The starting design was a 66-residue minibinder with three helices, modelled against an ECF-subfamily RNA polymerase sigma-70 factor from the Rhizobium/Agrobacterium group. All structures and changes in binding described here came from computation, not experiment.

Target sequence: MKEFTKNVLPHVPAFRRFARGHAADIGSADALVMIALKTLKARWMFLGFGGLKIEGYGLIHSLADDNAAISDDADSEPIPENDTGIACALRRLTTLDRSMILLTSVEQLTFQEVGSALGIPDSFVINELPLARERLREFVEIPLRASARRGAHLRSIK

Starting design: MKSVEEIAEEWAKEAKKFEKRLEKLKKGKKSPDQKLIVELYEFYRRLQSFDPDFIRKIFKEEEEEE

Predicted structure:
């Protein structure tokens, strides 16, 4: 077994969870993880073993962010009206808000670790995370139909 | 060298730690933030995600590079 693989395998469950929070299904999530693992393998010699986890989260975040931007550009599809619950609410967040929430609440990273992973100041995380959590709670509570009405001119030509 | 089965067992232990954490959260405070976090953990619990096929895929990628 390669030294890289031995050192990254303990982090893969966390990477899969984090990717799943961003992706529509487990197959898409696992595709993100595989790309991140390939990139980490190319970089691990100057990251060191302690850097694999943080860089892995950052790579998955960046891949998810790229996919969100491409999807918004190429496909202005309406959001299904019956898409509710925590999964729907997660999809309504920005990639940045989603990452901050998942890395703190689920993966239990410190604010400094989140800042390092996402390439942002820890002061930004401290100030913005409470607002991001409030947005997630709001999306869980507010029907998607009301949110879609507010954004209609952004997603469809009438 | 660890086998696919040994890695799957280690990943199953990580899932068990996650489950224990969820059970502790359920017994704690019921603030709006705690309820939200419980929902996030329930979302992840339903992901029976430690499929040996994904582990095999990682090993396949390693072999193809050699």
């Amino acid at each position: 077994m390669k030294e890289f693989t031995k050192n990254v395998l303990p982090h893969v469950p966390a990477f899969r969870r984090f990717a799943r929070g961003h992706a529509a299904d487990i197959g898409s999530a696992d595709a993100l993880v595989m790309i991140a693992l390939k990139t980490l393998k190319a970089r691990w010699m100057f990251l060191g073993f302690g850097g694999l986890k943080i860089e892995g989260y950052g790579l998955i975040h960046s891949l998810a962010d790229d996919n969100a931007a491409i999807s918004d550009d190429a496909d202005s599809e309406p959001i299904p009206e019956n898409d509710t619950g925590i999964a729907c609410a997660l999809r309504r967040l920005t990639t940045l808000d989603r990452s901050m929430i998942l890395l703190t609440s689920v993966e239990q990273l410190t604010f400094q670790e989140v800042g390092s992973a996402l390439g942002i100041p820890d002061s930004f995380v401290i100030n913005e995370l409470p607002l991001a959590r409030e947005r997630l709670r709001e999306f869980v509570e507010i029907p998607l139909r009301a949110s879609a009405r507010r954004g209609a001119h952004l997603r469809s030509i009438k | 060298m660890k086998s696919v089965e040994e890695i799957a067992e280690e990943w199953a232990k990580e899932a068990k730690k996650f489950e224990k954490r969820l059970e502790k959260l359920k017994k704690g405070k019921k603030s709006p933030d705690q309820k939200l976090i419980v929902e996030l953990y329930e979302f992840y619990r339903r992901l029976q995600s430690f499929d040996p096929d994904f582990i095999r895929k990682i090993f396949k990628e390693e072999e193809e590079e050699e």

The binder's first helix laid W11 against target V12 and P13. Its second set L36, L40, F43 and Y44 along a largely hydrophobic surface that included target I86, L90, V106 and L136. Its third placed F54 and I58 on target V12 and M34, then ended in glutamates that paired with target lysines. Each variant was compared with the incumbent, the best design up to that point.

## Variant 1: positions 11, 21 and 49

W11V, R21E and S49Y together reduced predicted binding sharply. Originally, W11 had hydrogen-bonded to the backbone of target L9, R21 to target Q108 and the V106 backbone, and the S49 backbone to target R16. The variant could not be placed reliably, so its contacts are unknown, though valine and glutamate cannot donate the side-chain hydrogen bonds that tryptophan and arginine can.

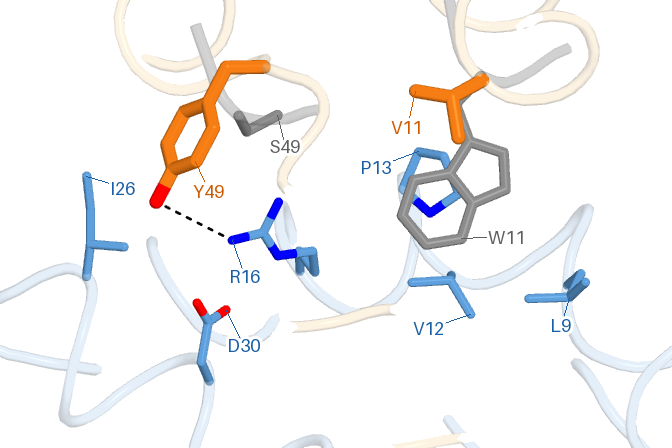
W11V and S49Y near target L9, P13 and R16, with old side chains gray, new ones orange and target residues blue. Dashes in these pictures mark polar contacts in a single prediction; a bond that most other predictions lack is treated as absent in the text.

## Variant 2: positions 11, 44 and 62

The variant with W11Y, Y44P and E62Q ranked lower. Y11 kept the bond to target L9 but lost V12, while Q62 shifted from target K2 to F4 and K41. P44 retained only packing on target R17, giving up two backbone hydrogen bonds and contact with L102 and V106. Proline may also have strained the second helix.

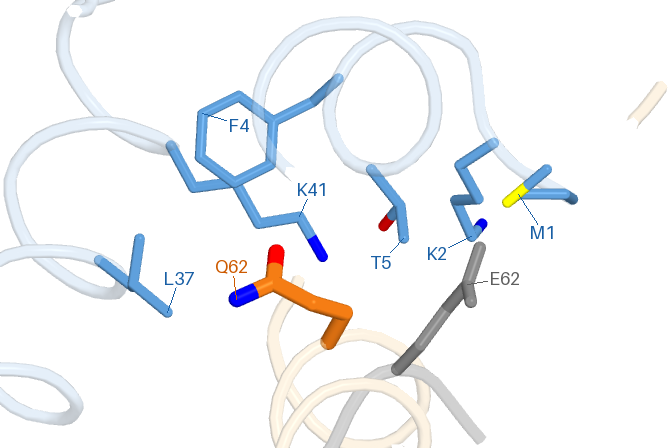
E62Q beside target K2, F4 and K41.

## Variant 3: positions 21, 39 and 40

Predicted binding fell with R21Y, E39Q and L40I. Q39 still rested on target I86, but Y21 lost the arginine's hydrogen bonds and only grazed target Q108. I40 no longer reached target L90 or L136, perhaps because isoleucine branches closer to the backbone than leucine does.

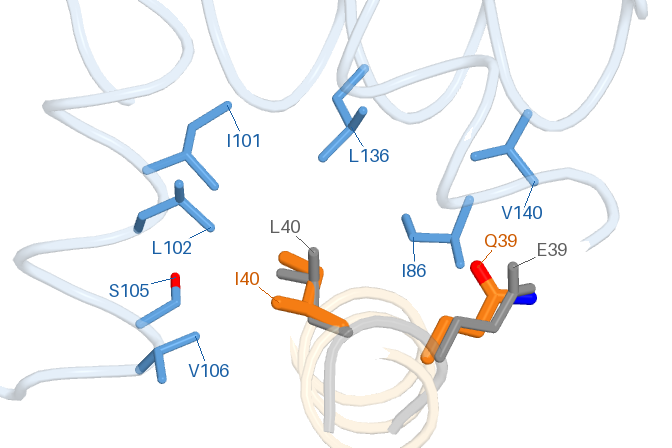
L40I and E39Q near target I86, V106 and L136.

## Variant 4: positions 43 and 44

F43N and Y44L improved predicted binding, and this variant became the incumbent. N43 lost target L90, and L44 kept only target V106 from the tyrosine's contacts. Nearby, binder L40 gained target L102, while binder E14 met target P13. A smaller residue at 44 may have let the helix settle differently, but the thinner contacts at the substituted sites do not explain the gain.

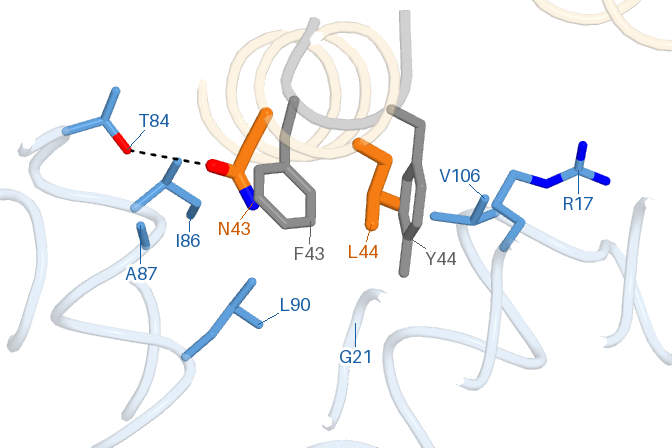
Y44L and F43N near target R17, I86, L90 and V106.

## Variant 5: positions 39 and 62

Combining E39G with E62K greatly reduced predicted binding. G39 had no side chain to lay on target I86. E62 had hydrogen-bonded to target T5 and the K2 backbone, whereas K62 made only glancing contacts. A positive charge near target K38 and K41 was probably unfavorable, and glycine may have loosened the helix.

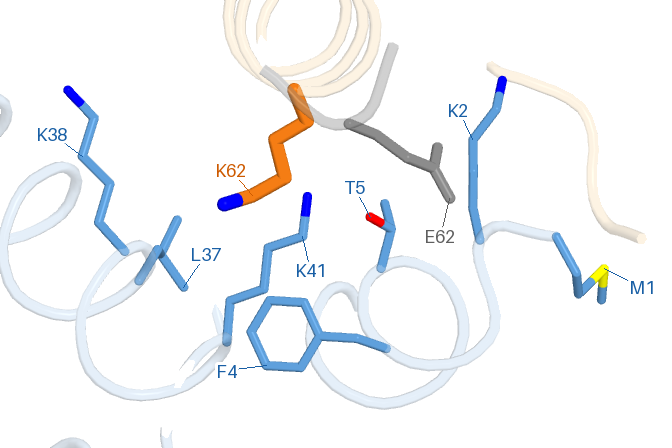
E62K among target K2, T5, K38 and K41.

## Variant 6: positions 2 and 46

With K2I and R46N, the design ranked lower. I2 gained packing on target K6, and neither residue at 46 held a steady target contact. The cost may have been indirect, since the backbones of binder L47 and S49 lost their hydrogen bonds to target R20 and R16.

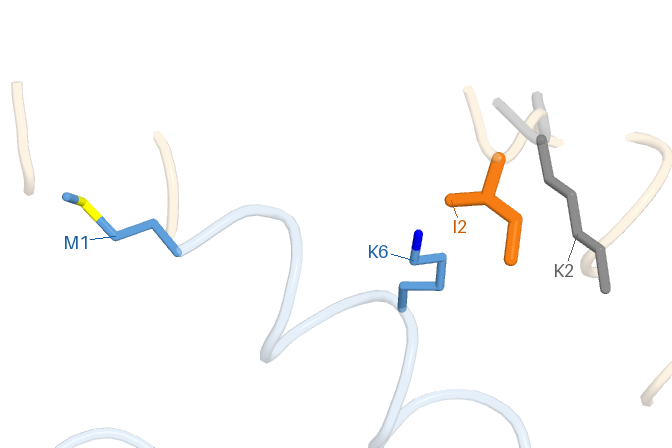
K2I near target M1 and K6.

## Variant 7: positions 32, 43 and 59

P32K, N43F and F59Y ranked higher and were all carried forward. K32 lay against target R137, which the proline had only brushed. The restored F43 recovered target L90, and Y59 added target M1 to its contacts with T5 and L9. Each site gained packing, so the credit cannot be assigned to one.

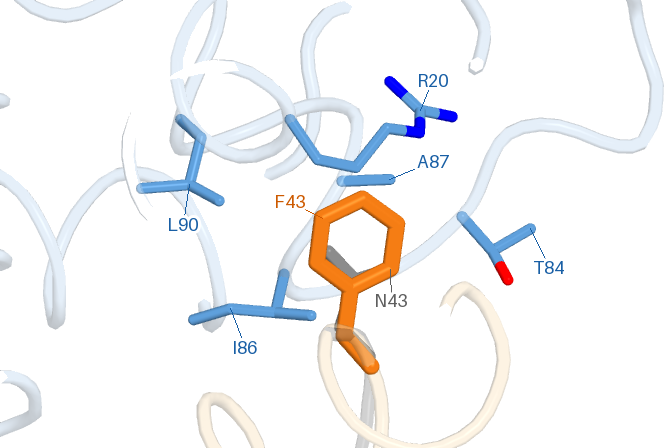
N43F beside target I86, A87 and L90.

## Variant 8: positions 17, 32 and 44

Predicted binding was reduced by K17E, K32E and L44Y. Binder position 17 had no stable target contact before or after. E32 traded packing on target R137 for a potentially repulsive approach to target E141. Y44 bonded to the target R17 backbone and reached L102, but binder L40 lost its own contact with that leucine.

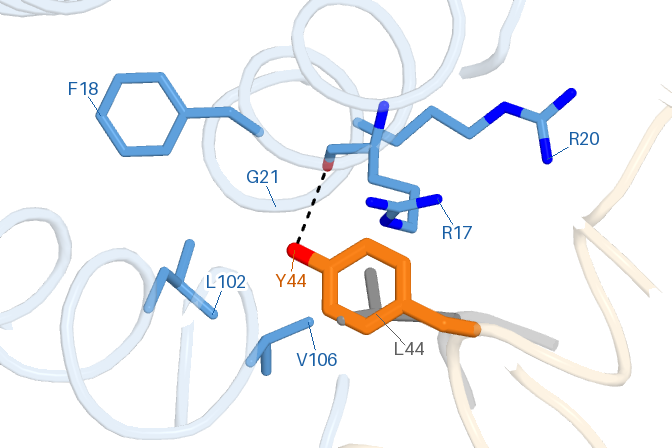
L44Y near target R17, L102 and V106.

## Variant 9: positions 1, 54 and 66

M1L, F54V and E66W put the design far below the incumbent. F54 had spanned target V12, R16, D30, V33 and M34, a patch that the small valine scarcely reached and a plausible source of the loss. Both ends of the binder also let go: L1 left target M1, and W66 lost the salt bridge to target K2.

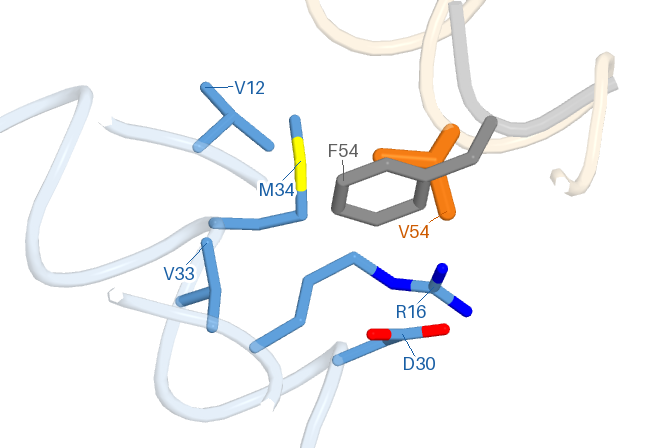
F54V facing target V12, R16, D30, V33 and M34.

## Variant 10: positions 37 and 41

I37Y with Y41V produced a large drop in predicted binding. Y37 touched target S105, as the isoleucine had. Y41 had packed on target V106 and hydrogen-bonded to the S105 and V106 backbone, whereas V41 made no lasting contact, presumably because it was too short.

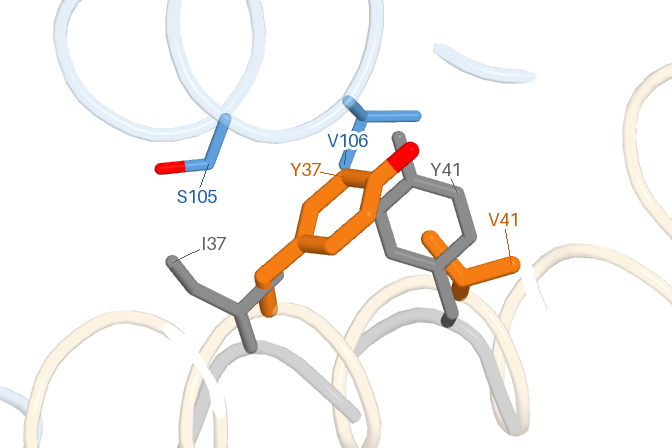
I37Y and Y41V beside target S105 and V106.

## Variant 11: positions 32, 39 and 44

The combination of K32E, E39L and L44Y ranked lower. L39 simply preserved the contact with target I86. E32 packed on target R137 this time but again sat near the like charge of E141. Once more, Y44 reached target L102 while binder L40 lost it.

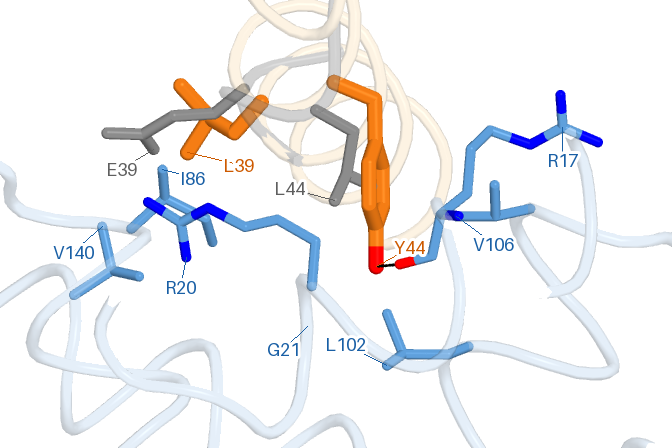
L44Y and E39L near target R17, I86, L102 and V106.

## Variant 12: positions 14 and 44

E14Y and L44Y reduced predicted binding substantially. Y14 stayed on target P13, and Y44 bonded to the backbone of target R17 and G21. Binder K32 and D33 even gained salt bridges, so added contacts were a poor guide here. The recurring separation of binder L40 from target L102 suggests that tyrosine at 44 disturbed neighboring packing, although that alone would not explain so large a drop.

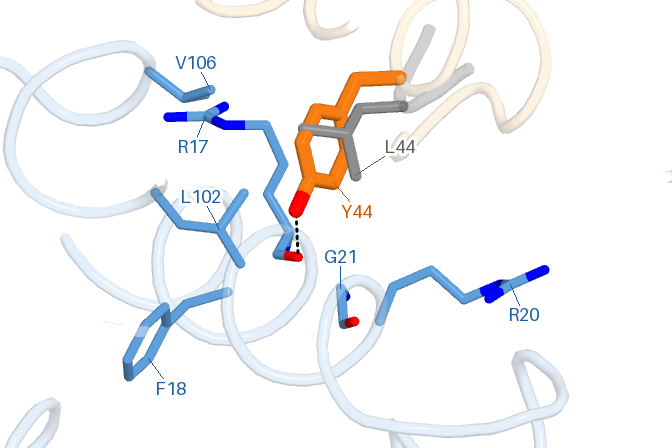
L44Y beside target R17, G21 and L102.

## Variant 13: positions 49 and 62

S49W and E62Q left predicted binding essentially unchanged, and the incumbent stayed. W49 exchanged a backbone bond to target R16 for packing on P13 and R17. Q62 replaced the salt bridge to target K41 with hydrogen bonds. A neutral polar residue may therefore suffice at 62, unless the two substitutions offset each other.

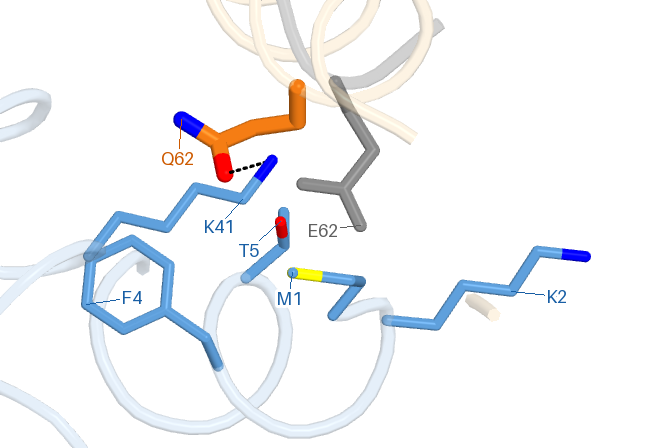
E62Q near target F4, T5 and K41.

## Variant 14: positions 1, 14 and 59

The design carrying M1L, E14F and Y59F ranked much lower. F14 added target P10 to its contact with P13, but L1 again disengaged, and F59 kept target T5 while losing M1 and L9. A weaker hold on the target's N-terminal region may have contributed.

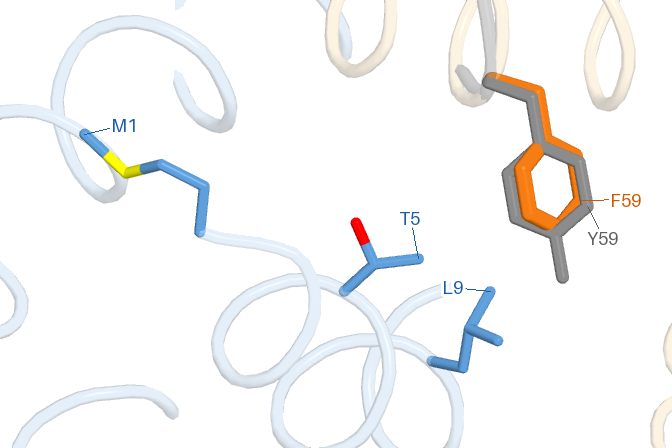
Y59F beside target M1, T5 and L9.

## Variant 15: positions 44 and 66

Predicted binding declined with L44M and E66M. M44 added target G21 and L102 to the leucine's contacts with R17 and V106, though binder I37 lost target S105. M66 gave up the salt bridge to target K2, which may have outweighed any extra packing.

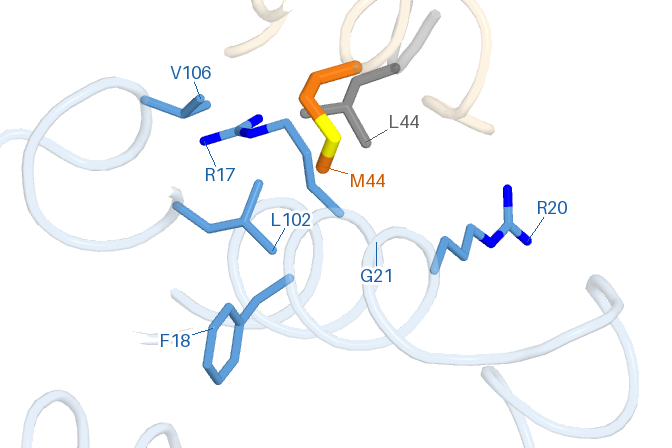
L44M among target R17, G21, L102 and V106.

## Variant 16: positions 33, 36 and 41

D33W, L36I and Y41H improved predicted binding, giving a new incumbent. W33 exchanged a salt bridge with target R137 for packing on R133 and L136, and I36 kept the contacts with target L136 and R137. H41 stayed on target V106 without the tyrosine's hydrogen bonds. Burying nonpolar surface under the tryptophan may have repaid the lost polar contacts, but it was not tested alone.

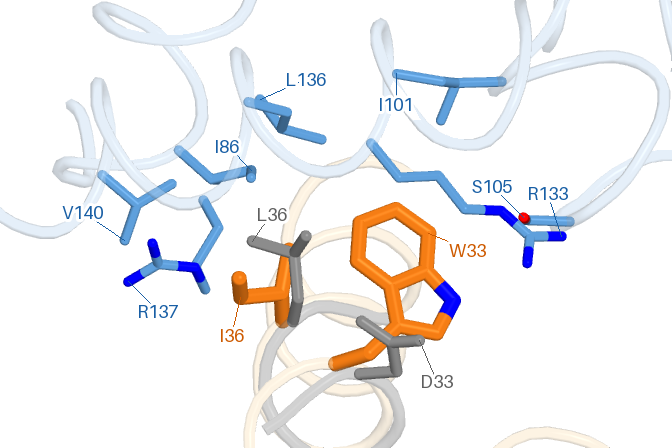
L36I and D33W near target R133, L136 and R137.

## What the predictions favor

Variant 16 was the best overall and ranked far higher than the start, carrying P32K, D33W, L36I, Y41H, Y44L and F59Y.

Final design: MKSVEEIAEEWAKEAKKFEKRLEKLKKGKKSKWQKIIVELHEFLRRLQSFDPDFIRKIYKEEEEEE

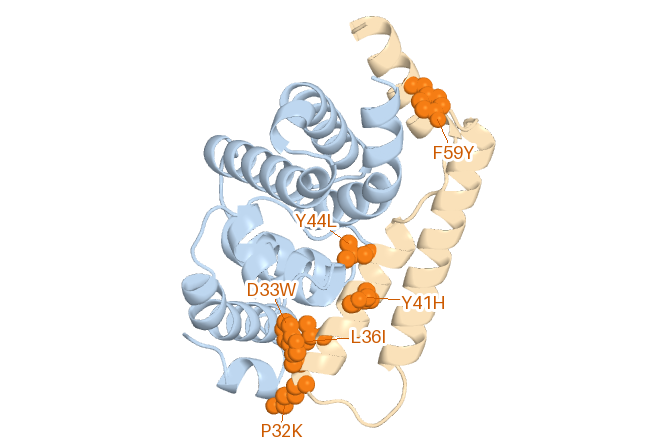
The final complex, with the target pale blue, the binder pale orange and side chains that differ from the start as orange spheres.

Because substitutions came in groups, individual preferences remain inferences. The predictions favor a nonpolar face on the second helix: W33 and I36 over target L136, L40 and F43 on target I86 and L90, and a compact L44 against target V106. At 41, a ring that reaches target V106 appears more useful than any particular hydrogen bond.

On the other helices, they favor W11 at target L9 to P13, R21 bonding to target V106 and Q108, and bulky F54, I58 and Y59 across the surface from target T5 to M34. Acidic residues in the binder's tail suit the target's nearby lysines.

Designs ranked lower when they included valine at 11, 41 or 54, glycine at 39, leucine at 1, an aromatic at 14, or proline, methionine or a restored tyrosine at 44. The predictions also argue against like charges, such as binder E32 near target E141 or binder K62 near target K38 and K41.